The target is a putative restriction endonuclease domain-containing protein from Bacillota.

Target sequence: MTKDKPSKPDNRIKEQPVTYDDYARLPDDGIRYEINNGRLEAMTPGPNAVHQFVVQQIEHRMLQKCASDFIVISSPIDVILSETEVRQPDIVMIRRDRLSIITKRGIEGPPDLVVEVLSPFSAKRDRQQKLHAYAKYAIPEYWIVDVNNELLELYVLTKEQYTLQEVYFEDEPVVSKQIPCISFTMQEIIESIPELPNF

Starting minibinder sequence: MTLEEKIALAEADYKEIVRLLDENASLTKVKEIYFLYADTIISIYGPTGDTQKYLDDFYDAMFAEYFKKRAEYIAKHGTKPGQ

The predicted pose of the binder on its target:
Amino acid sequence: MTKDKPSKPDNRIKEQPVTYDDYARLPDDGIRYEINNGRLEAMTPGPNAVHQFVVQQIEHRMLQKCASDFIVISSPIDVILSETEVRQPDIVMIRRDRLSIITKRGIEGPPDLVVEVLSPFSAKRDRQQKLHAYAKYAIPEYWIVDVNNELLELYVLTKEQYTLQEVYFEDEPVVSKQIPCISFTMQEIIESIPELPNF
Amino acid sequence: MTLEEKIALAEADYKEIVRLLDENASLTKVKEIYFLYADTIISIYGPTGDTQKYLDDFYDAMFAEYFKKRAEYIAKHGTKPGQ
């Protein structure tokens, strides 16, 4: 009799969709996971300090300008889009009139904005898969921040798929119809990163 | 679509990327063509690790060329490109 022994899926379970409830029953192994259309996927190794500086600087500016109208939450947090679609984006924004989607389990529904900050070696296929997934679940705006190329790609949902609205870089102010209070440039974000002598 | 047709499409998209870079077109337009190119390349070679590395390297090189051409334009004209 083993009350706390973790249960691993057998071969037949590997061919069946993984749900949030299946994932929540797994033992804590110190690994973060996402559920991609019913497939449990271990997240890549933890992001580096520059990635974390960029997340922090964007979040800070969101809080400075947008806190009266939006909740800003950064990873780790589960965004539960369906039983079989669970993501952990770097930053989400949720209108304060939609707080009901924030529950004890995480965010149970589509945020108003999702932001992903790329790690230096992110695969392009993962980018395209996330574009498809976030569009499927009706997230109205999605940002990809490419630290290596020092730019921000802004995608807007149009008829169930994203269109690339604009690529922001240098001193171009980021403009978002979904989040009209946004006020920053990529130059400001990049210039805020300290010199790292051993990076 | 046949393999020959896919190859021709990828070549056309590659040439369009080069043309857009040479004309200082907006980065948004360049990226739109890149995604078409990337989809076609994956269709030809499959979604392998080698294919993904090639596309990642192409993407980074495309941005490097964009910013190089942008700097050349600014040096020559004293203003940013109109895109």
């Amino acid at each position: 009799m083993t009350k706390d022994k973790p249960s691993k899926p057998d071969n037949r379970i590997k061919e069946q969709p993984v749900t949030y409830d299946d994932y929540a029953r797994l033992p804590d192994d110190g690994i973060r996971y996402e559920i991609n259309n019913g497939r449990l996927e271990a997240m890549t190794p933890g992001p580096n300090a520059v990635h974390q500086f960029v997340v922090q600087q964007i979040e800070h500016r969101m809080l400075q300008k947008c806190a009266s109208d939006f909740i800003v939450i950064s990873s780790p947090i589960d965004v539960i889009l369906s039983e079989t679609e669970v993501r952990q984006p770097d930053i989400v924004m949720i209108r304060r009139d939609r707080l009901s989607i924030i529950t004890k389990r995480g965010i149970e529904g589509p945020p108003d904005l999702v932001v992903e900050v790329l790690s230096p070696f992110s695969a392009k296929r993962d980018r395209q898969q996330k574009l498809h997934a976030y569009a499927k679940y009706a997230i109205p705006e999605y940002w990809i921040v490419d630290v290596n190329n020092e730019l921000l790609e802004l995608y807007v949902l149009t008829k169930e798929q994203y269109t690339l609205q604009e690529v922001y870089f240098e001193d171009e102010p980021v403009v978002s119809k979904q989040i009209p209070c946004i006020s920053f440039t990529m130059q400001e974000i990049i210039e805020s990163i300290p010199e790292l002598p051993n990076f | 679509m046949t393999l020959e047709e896919k190859i021709a499409l990828a070549e056309a998209d590659y040439k369009e990327i080069v043309r857009l870079l040479d004309e200082n077109a907006s980065l948004t337009k360049v990226k739109e063509i890149y995604f078409l190119y990337a989809d076609t390349i994956i269709s030809i070679y499959g979604p392998t690790g080698d294919t993904q590395k090639y596309l990642d390297d192409f993407y980074d090189a495309m941005f490097a060329e964009y910013f190089k051409k942008r700097a050349e334009y600014i040096a020559k004209h004293g203003t940013k490109p109109g895109q």

All structures and outcomes below are computational predictions, not measurements.

The first candidate carries p.Asp60Asn, which appears detrimental to predicted binding compared with the starting design, our initial reference. In the binder's third helix, Asp60 hydrogen-bonds to the target's Asn149 but also lies near the negative charge of its Asp146. Asparagine removes that repulsion while keeping a similar shape, yet the candidate cannot be placed on the target with confidence. The charge may therefore contribute more than it costs, and Asp60 stays.

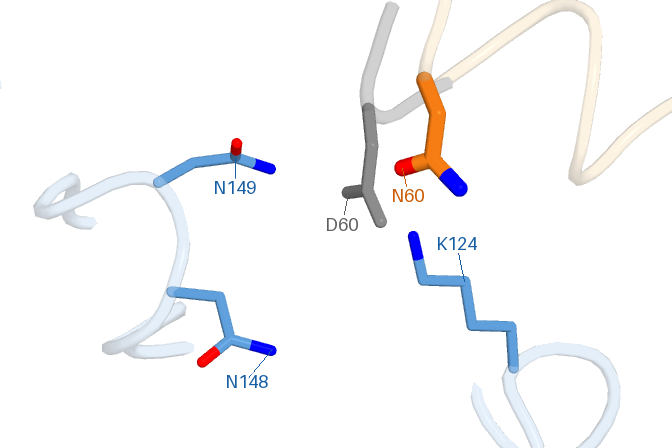
The p.Asp60Asn site, with the old side chain in gray, the new one in orange, and target residues Lys124, Asn148 and Asn149 in blue. Only one of the repeated predictions is pictured each time, with dashes for its possible hydrogen bonds; the discussion ignores those that don't recur across predictions.

Next comes p.Lys31Glu, in the binder's second helix. Predicted verdict: a large loss. Lys31 forms a salt bridge with the target's Glu153 and rests against its Leu164 and Val167, though close to its positively charged Arg127. The glutamate candidate has no reliable binding geometry, plausibly because the reversal sets one acid against another at Glu153. The reference is unchanged.

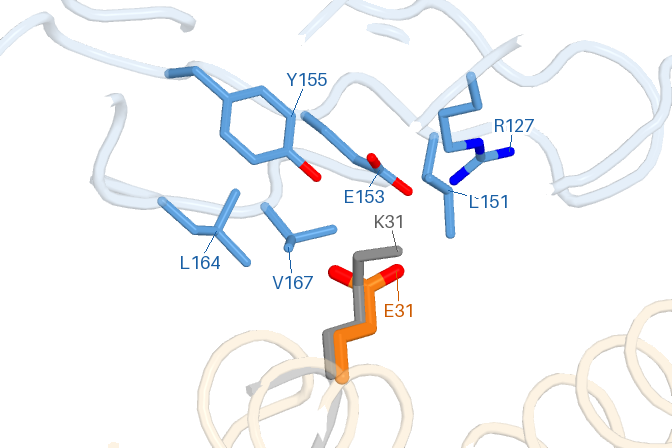
The p.Lys31Glu variant laid onto the reference's pose, near target residues Arg127, Glu153, Leu164 and Val167.

The p.Tyr59Phe variant is assessed here, and its modelled binding is weaker than that of the reference. From the third helix, binder Tyr59 lies against target Arg127 and hydrogen-bonds to both it and Glu153. Phenylalanine keeps the ring but lacks the hydroxyl, and the binder's placement becomes uncertain. This suggests that the polar tip matters beside these charged residues, so tyrosine is retained.

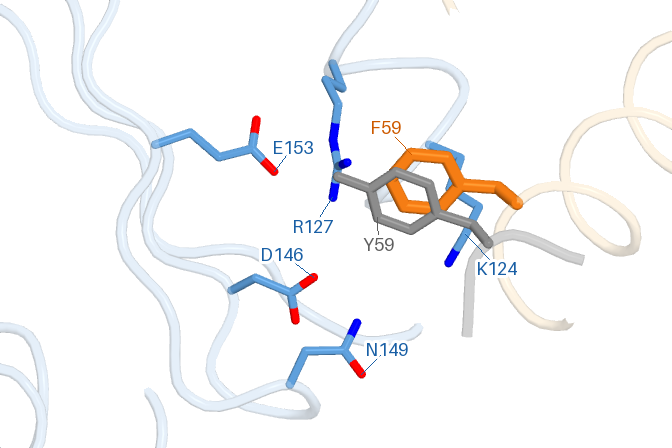
The p.Tyr59Phe site, with target residues including Lys124, Arg127 and Glu153.

Should p.Glu32Gln be adopted, the target is expected to be held more tightly. Glu32, in the binder's second helix, only grazes target Leu164, whereas glutamine settles against that residue and hydrogen-bonds to its backbone. An amide can donate a hydrogen bond, as a carboxylate cannot, and is easier to bury beside a hydrophobic side chain, which may explain the gain. This candidate becomes the reference.

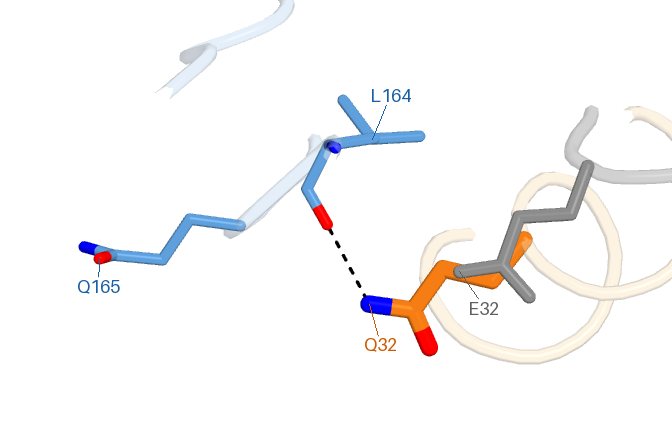
The p.Glu32Gln mutation beside target residues Leu164 and Gln165.

Seemingly, the p.Leu27Phe variant's predicted affinity is far lower than that of the new reference. Leu27, in the binder's second helix, makes hydrophobic contact with the target's Val167 and Phe169. With phenylalanine, no dependable arrangement of the complex emerges. The larger, stiffer ring may be hard to accommodate in this version of the interface, though the contacts do not establish a cause. Leucine stays.

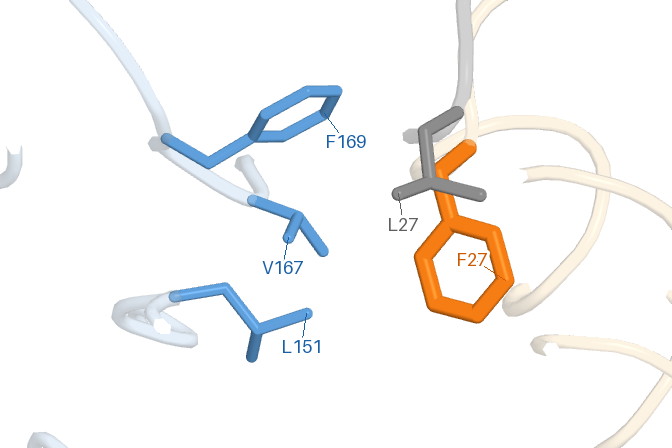
The p.Leu27Phe site with target residues Leu151, Val167 and Phe169.

The mutation p.Arg70Lys appears strongly detrimental to computed binding. Arg70, in the binder's third helix, both leans on target Phe169 and forms a salt bridge with the adjacent Glu170. Lysine preserves the charge, but the model no longer settles on a trustworthy pose. Arginine's reach and flat guanidinium group probably let it serve an aromatic and an acidic neighbour at once, and it is kept.

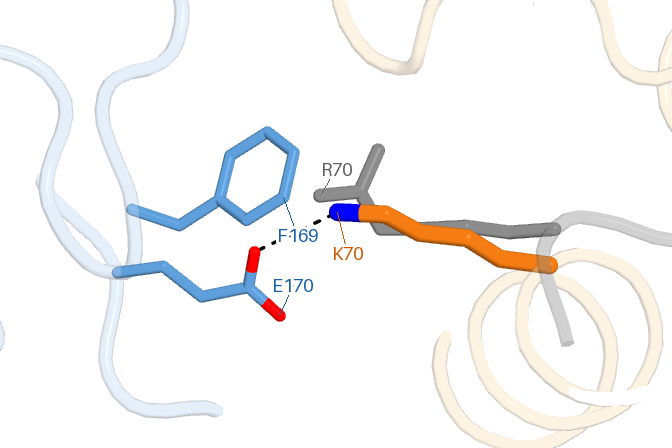
The p.Arg70Lys mutation beside target residues Phe169 and Glu170.

The next candidate is p.Lys80Asn. Computed verdict: a large loss. From a loop near the binder's C terminus, Lys80 forms salt bridges with the target's Glu170 and Asp171 in the reference. The shorter, neutral asparagine finds no lasting partner, and binder Lys31 also loses its contact with target Val167. A long, positive side chain seems to help secure this acidic loop of the target, so Lys80 remains.

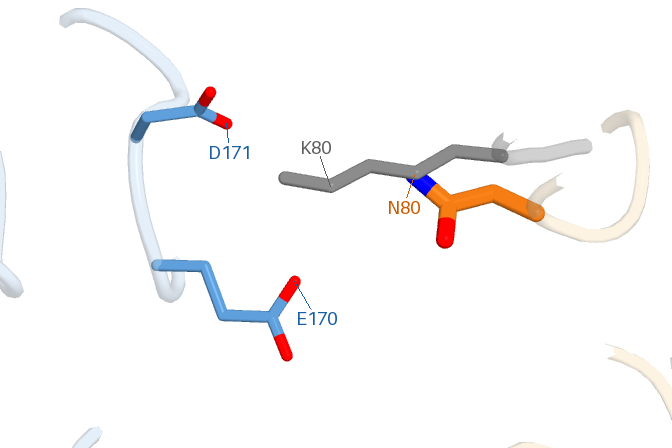
The p.Lys80Asn site with target residues Glu170 and Asp171.

For the p.Tyr59Arg variant, predicted binding is much weaker than that of the reference, in which binder Tyr59 now only brushes target Glu153. Arginine forms a salt bridge with Glu153, hydrogen-bonds to the target's Tyr155 and touches its Leu164. However, it also brings a positive charge close to target Arg127, and the binder sits differently. Repulsion and repositioning may outweigh the new contacts, and the mutation is set aside.

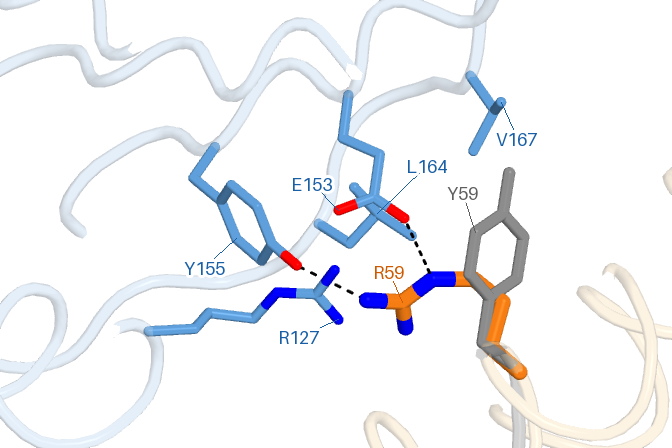
The p.Tyr59Arg site, with the old binder laid onto the new pose near target residues Arg127, Glu153, Tyr155 and Leu164.

Should p.Lys31Val be adopted, the model predicts a tighter hold on the target. Valine gives up the salt bridge to target Glu153, but removes a positive charge from beside Arg127 and nestles against the target's Leu164 and Val167. Elsewhere, binder Thr28 regains contact with Leu164, and binder Asp60 again hydrogen-bonds to target Asn149, near Asp146. A compact hydrophobic residue apparently suits these strands, so the earlier loss with glutamate more likely reflects the added acid than the missing salt bridge. Val31 joins Gln32 in the reference.

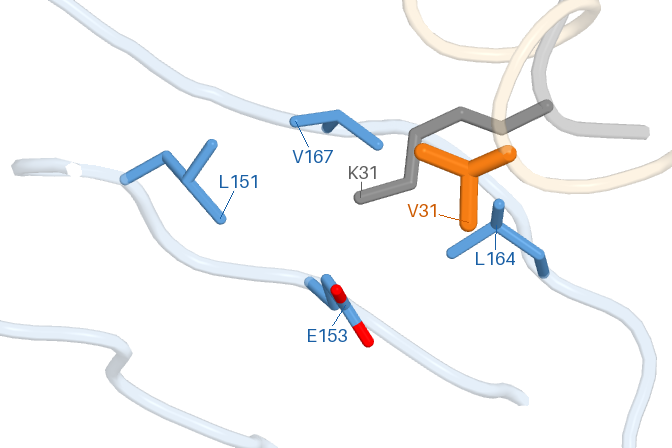
The p.Lys31Val mutation among target residues Leu151, Glu153, Leu164 and Val167.

The p.Phe35Asn variant's computed affinity, compared with that of the reference, seems far higher. Phe35, in the binder's second helix, simply rests on the target's Arg127 and Gln128. Asparagine instead hydrogen-bonds to target Arg127 and Tyr155 and makes a backbone hydrogen bond with Gln128. More of the helix engages too: binder Tyr34 meets Arg127, binder Ala38 meets Gln128, and binder Asp39 hydrogen-bonds to target His132, although binder Tyr59 loses its bond to Arg127. The small amide probably satisfies polar groups while letting the helix approach more closely. Asn35 is carried forward.

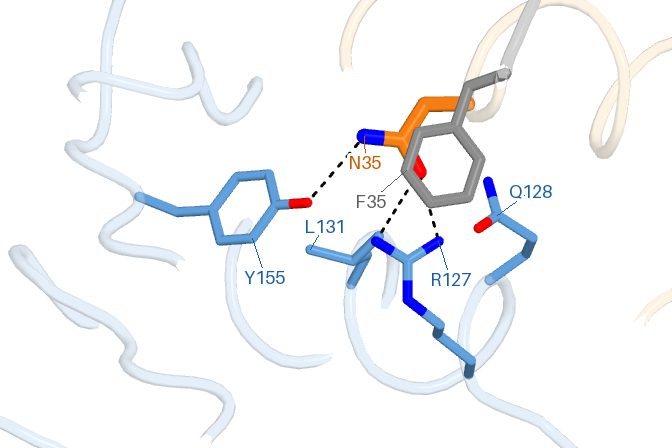
The p.Phe35Asn site with target residues Arg127, Gln128, Leu131 and Tyr155.

Tried on this updated reference, p.Leu27Phe appears inconsequential for predicted binding. The ring keeps contact with target Val167 and exchanges Phe169 for Leu151. Binder Tyr59 gains contact with target Glu153, but binder Arg70 leaves Phe169 and binder Lys80 loses its salt bridges. Leucine is retained. The same mutation was very costly earlier, so the interface with Val31 and Asn35 may be better able to absorb a local disturbance.

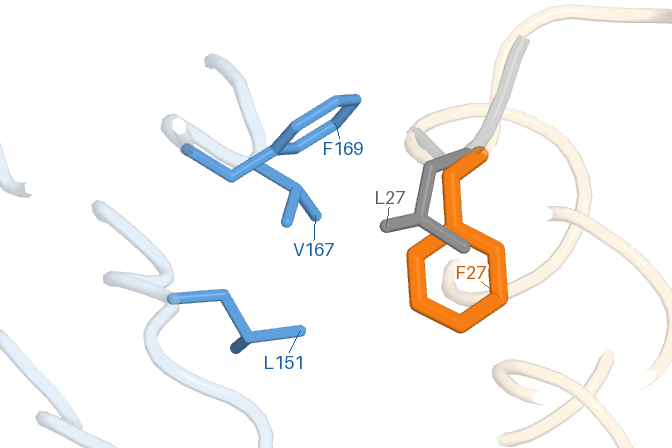
The p.Leu27Phe mutation beside target residues Leu151, Val167 and Phe169.

Next is p.Asp56Asn, in the binder's third helix. Predicted verdict: neutral. Aspartate and asparagine both lie against target Lys124. Although an acid beside a lysine might suggest a salt bridge, the modelled contact is only packing, which may be why the charge is dispensable. The reference keeps Asp56.

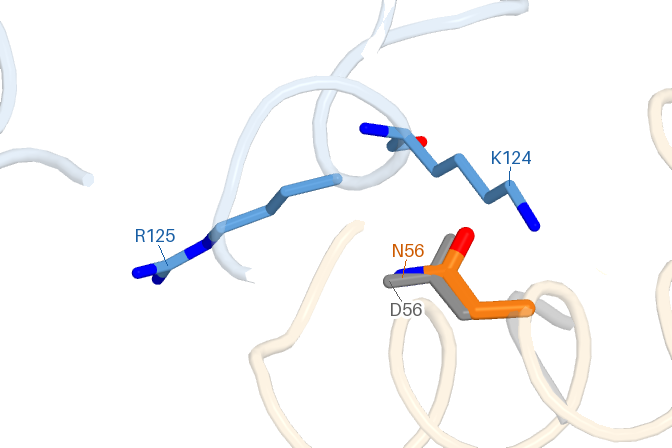
The p.Asp56Asn site with target residues Lys124 and Arg125.

It is the p.Leu27Ser variant that is assessed here, and its modelled binding is on par with that of the reference. Serine still touches target Val167 but no longer reaches Phe169. Binder Asp60 gains a hydrogen bond to target Asn148 and loses a salt bridge to Lys124, while binder Asn35 loses its backbone bond with target Gln128. Leucine's bulk seems unnecessary in this background, but with no gain the mutation is not adopted.

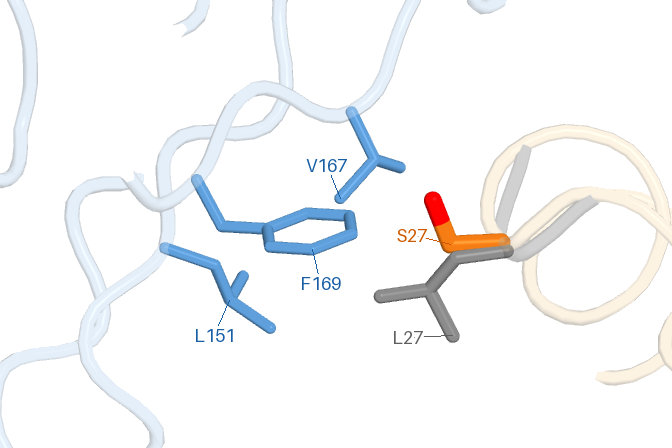
The p.Leu27Ser mutation near target residues Leu151, Val167 and Phe169.

Should p.Asp56Glu be adopted, the target is expected to be held about equally tightly. Glutamate extends the acid by one methylene group, yet rests on target Lys124 just as aspartate does. Together with the asparagine result, this suggests that the position tolerates modest changes in either length or charge. The reference stands.

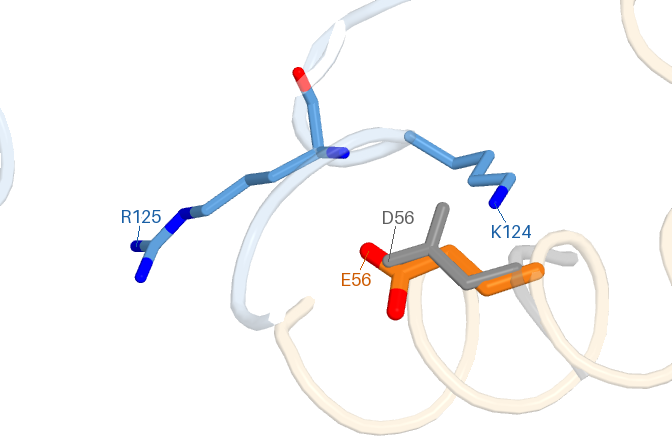
The p.Asp56Glu site with target residues Lys124 and Arg125.

Seemingly, the p.Asn35Tyr variant's predicted affinity is far lower than the reference's. Tyrosine hydrogen-bonds to the target's Arg127 and Glu153 and presses against its Arg127, Gln128, Leu131 and Tyr155. However, asparagine's bonds with Tyr155 and Gln128 disappear, and binder Tyr34 parts from Arg127. Both aromatic residues tried here fare much worse than asparagine, suggesting that a bulky ring hinders the fit even when it carries a polar group. Asn35 stays.

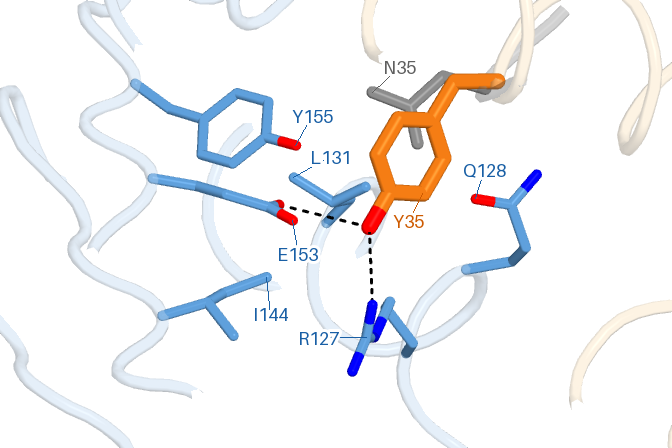
The p.Asn35Tyr mutation among target residues Arg127, Gln128, Leu131, Glu153 and Tyr155.

The mutation p.Gln52Val appears to make little difference to computed binding. At this position in the binder's third helix, either side chain lies against target Arg125, so the contact does not seem to need an amide. Binder Tyr59 recovers its hydrogen bond to target Arg127, but with no overall benefit, and Gln52 is kept.

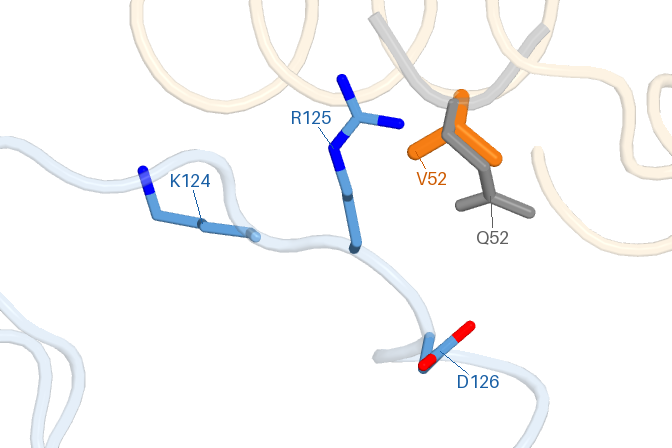
The p.Gln52Val site with target residues Lys124, Arg125 and Asp126.

Next comes p.Asp60Glu. Modelled verdict: neutral. Like aspartate, glutamate forms a salt bridge with target Lys124 and a hydrogen bond with Asn149 while remaining near Asp146. It adds a bond to target Asn148, and binder Tyr59 bonds to target Arg127 again, without a net advantage. Given the earlier loss with asparagine, charge may matter more here than length. Asp60 is retained.

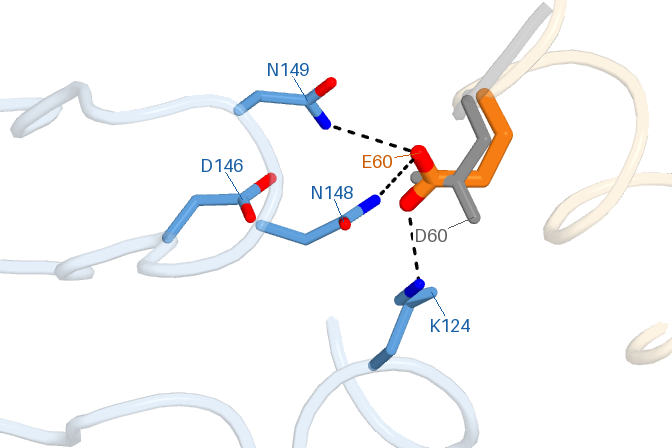
The p.Asp60Glu mutation among target residues Lys124, Asp146, Asn148 and Asn149.

The best design overall combines p.Lys31Val, p.Glu32Gln and p.Phe35Asn. It is predicted to bind far better than the start, and its interface is modelled with confidence.

Final sequence: MTLEEKIALAEADYKEIVRLLDENASLTKVVQIYNLYADTIISIYGPTGDTQKYLDDFYDAMFAEYFKKRAEYIAKHGTKPGQ

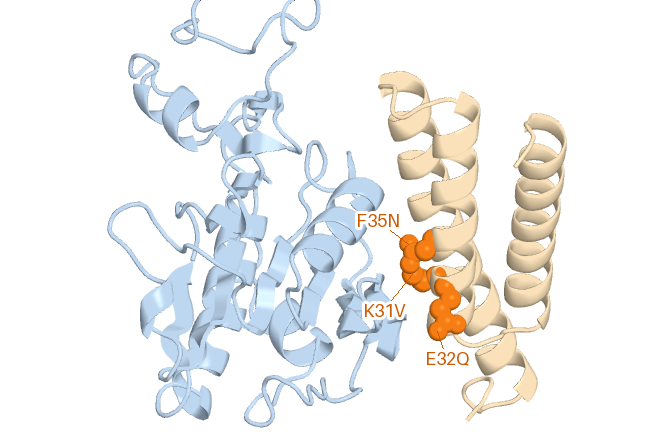
The final complex, with the target in pale blue, the binder in pale orange, and the side chains that differ from the start as orange spheres.

Against this target, the predictions favor a second helix that matches two kinds of surface. Facing the target's hydrophobic Leu164 and Val167, they prefer a compact nonpolar residue at binder position 31 and a neutral amide at 32. Facing its Arg127, Gln128 and Tyr155, they prefer a small hydrogen-bonding side chain at 35, where asparagine gives the largest computed gain.

Further along the binder, they favor tyrosine at 59 beside target Arg127 and Glu153, an acid at 60 near target Lys124 and Asn149, arginine at 70 against target Phe169 and Glu170, and lysine at 80 for target Glu170 and Asp171. Binder positions 52 and 56 tolerate the substitutions tried, as does 27 once Val31 and Asn35 are present. The predictions argue against an acid at 31, an aromatic ring at 35, a missing hydroxyl or a positive charge at 59, a neutral amide at 60 or 80, and even the conservative change to lysine at 70.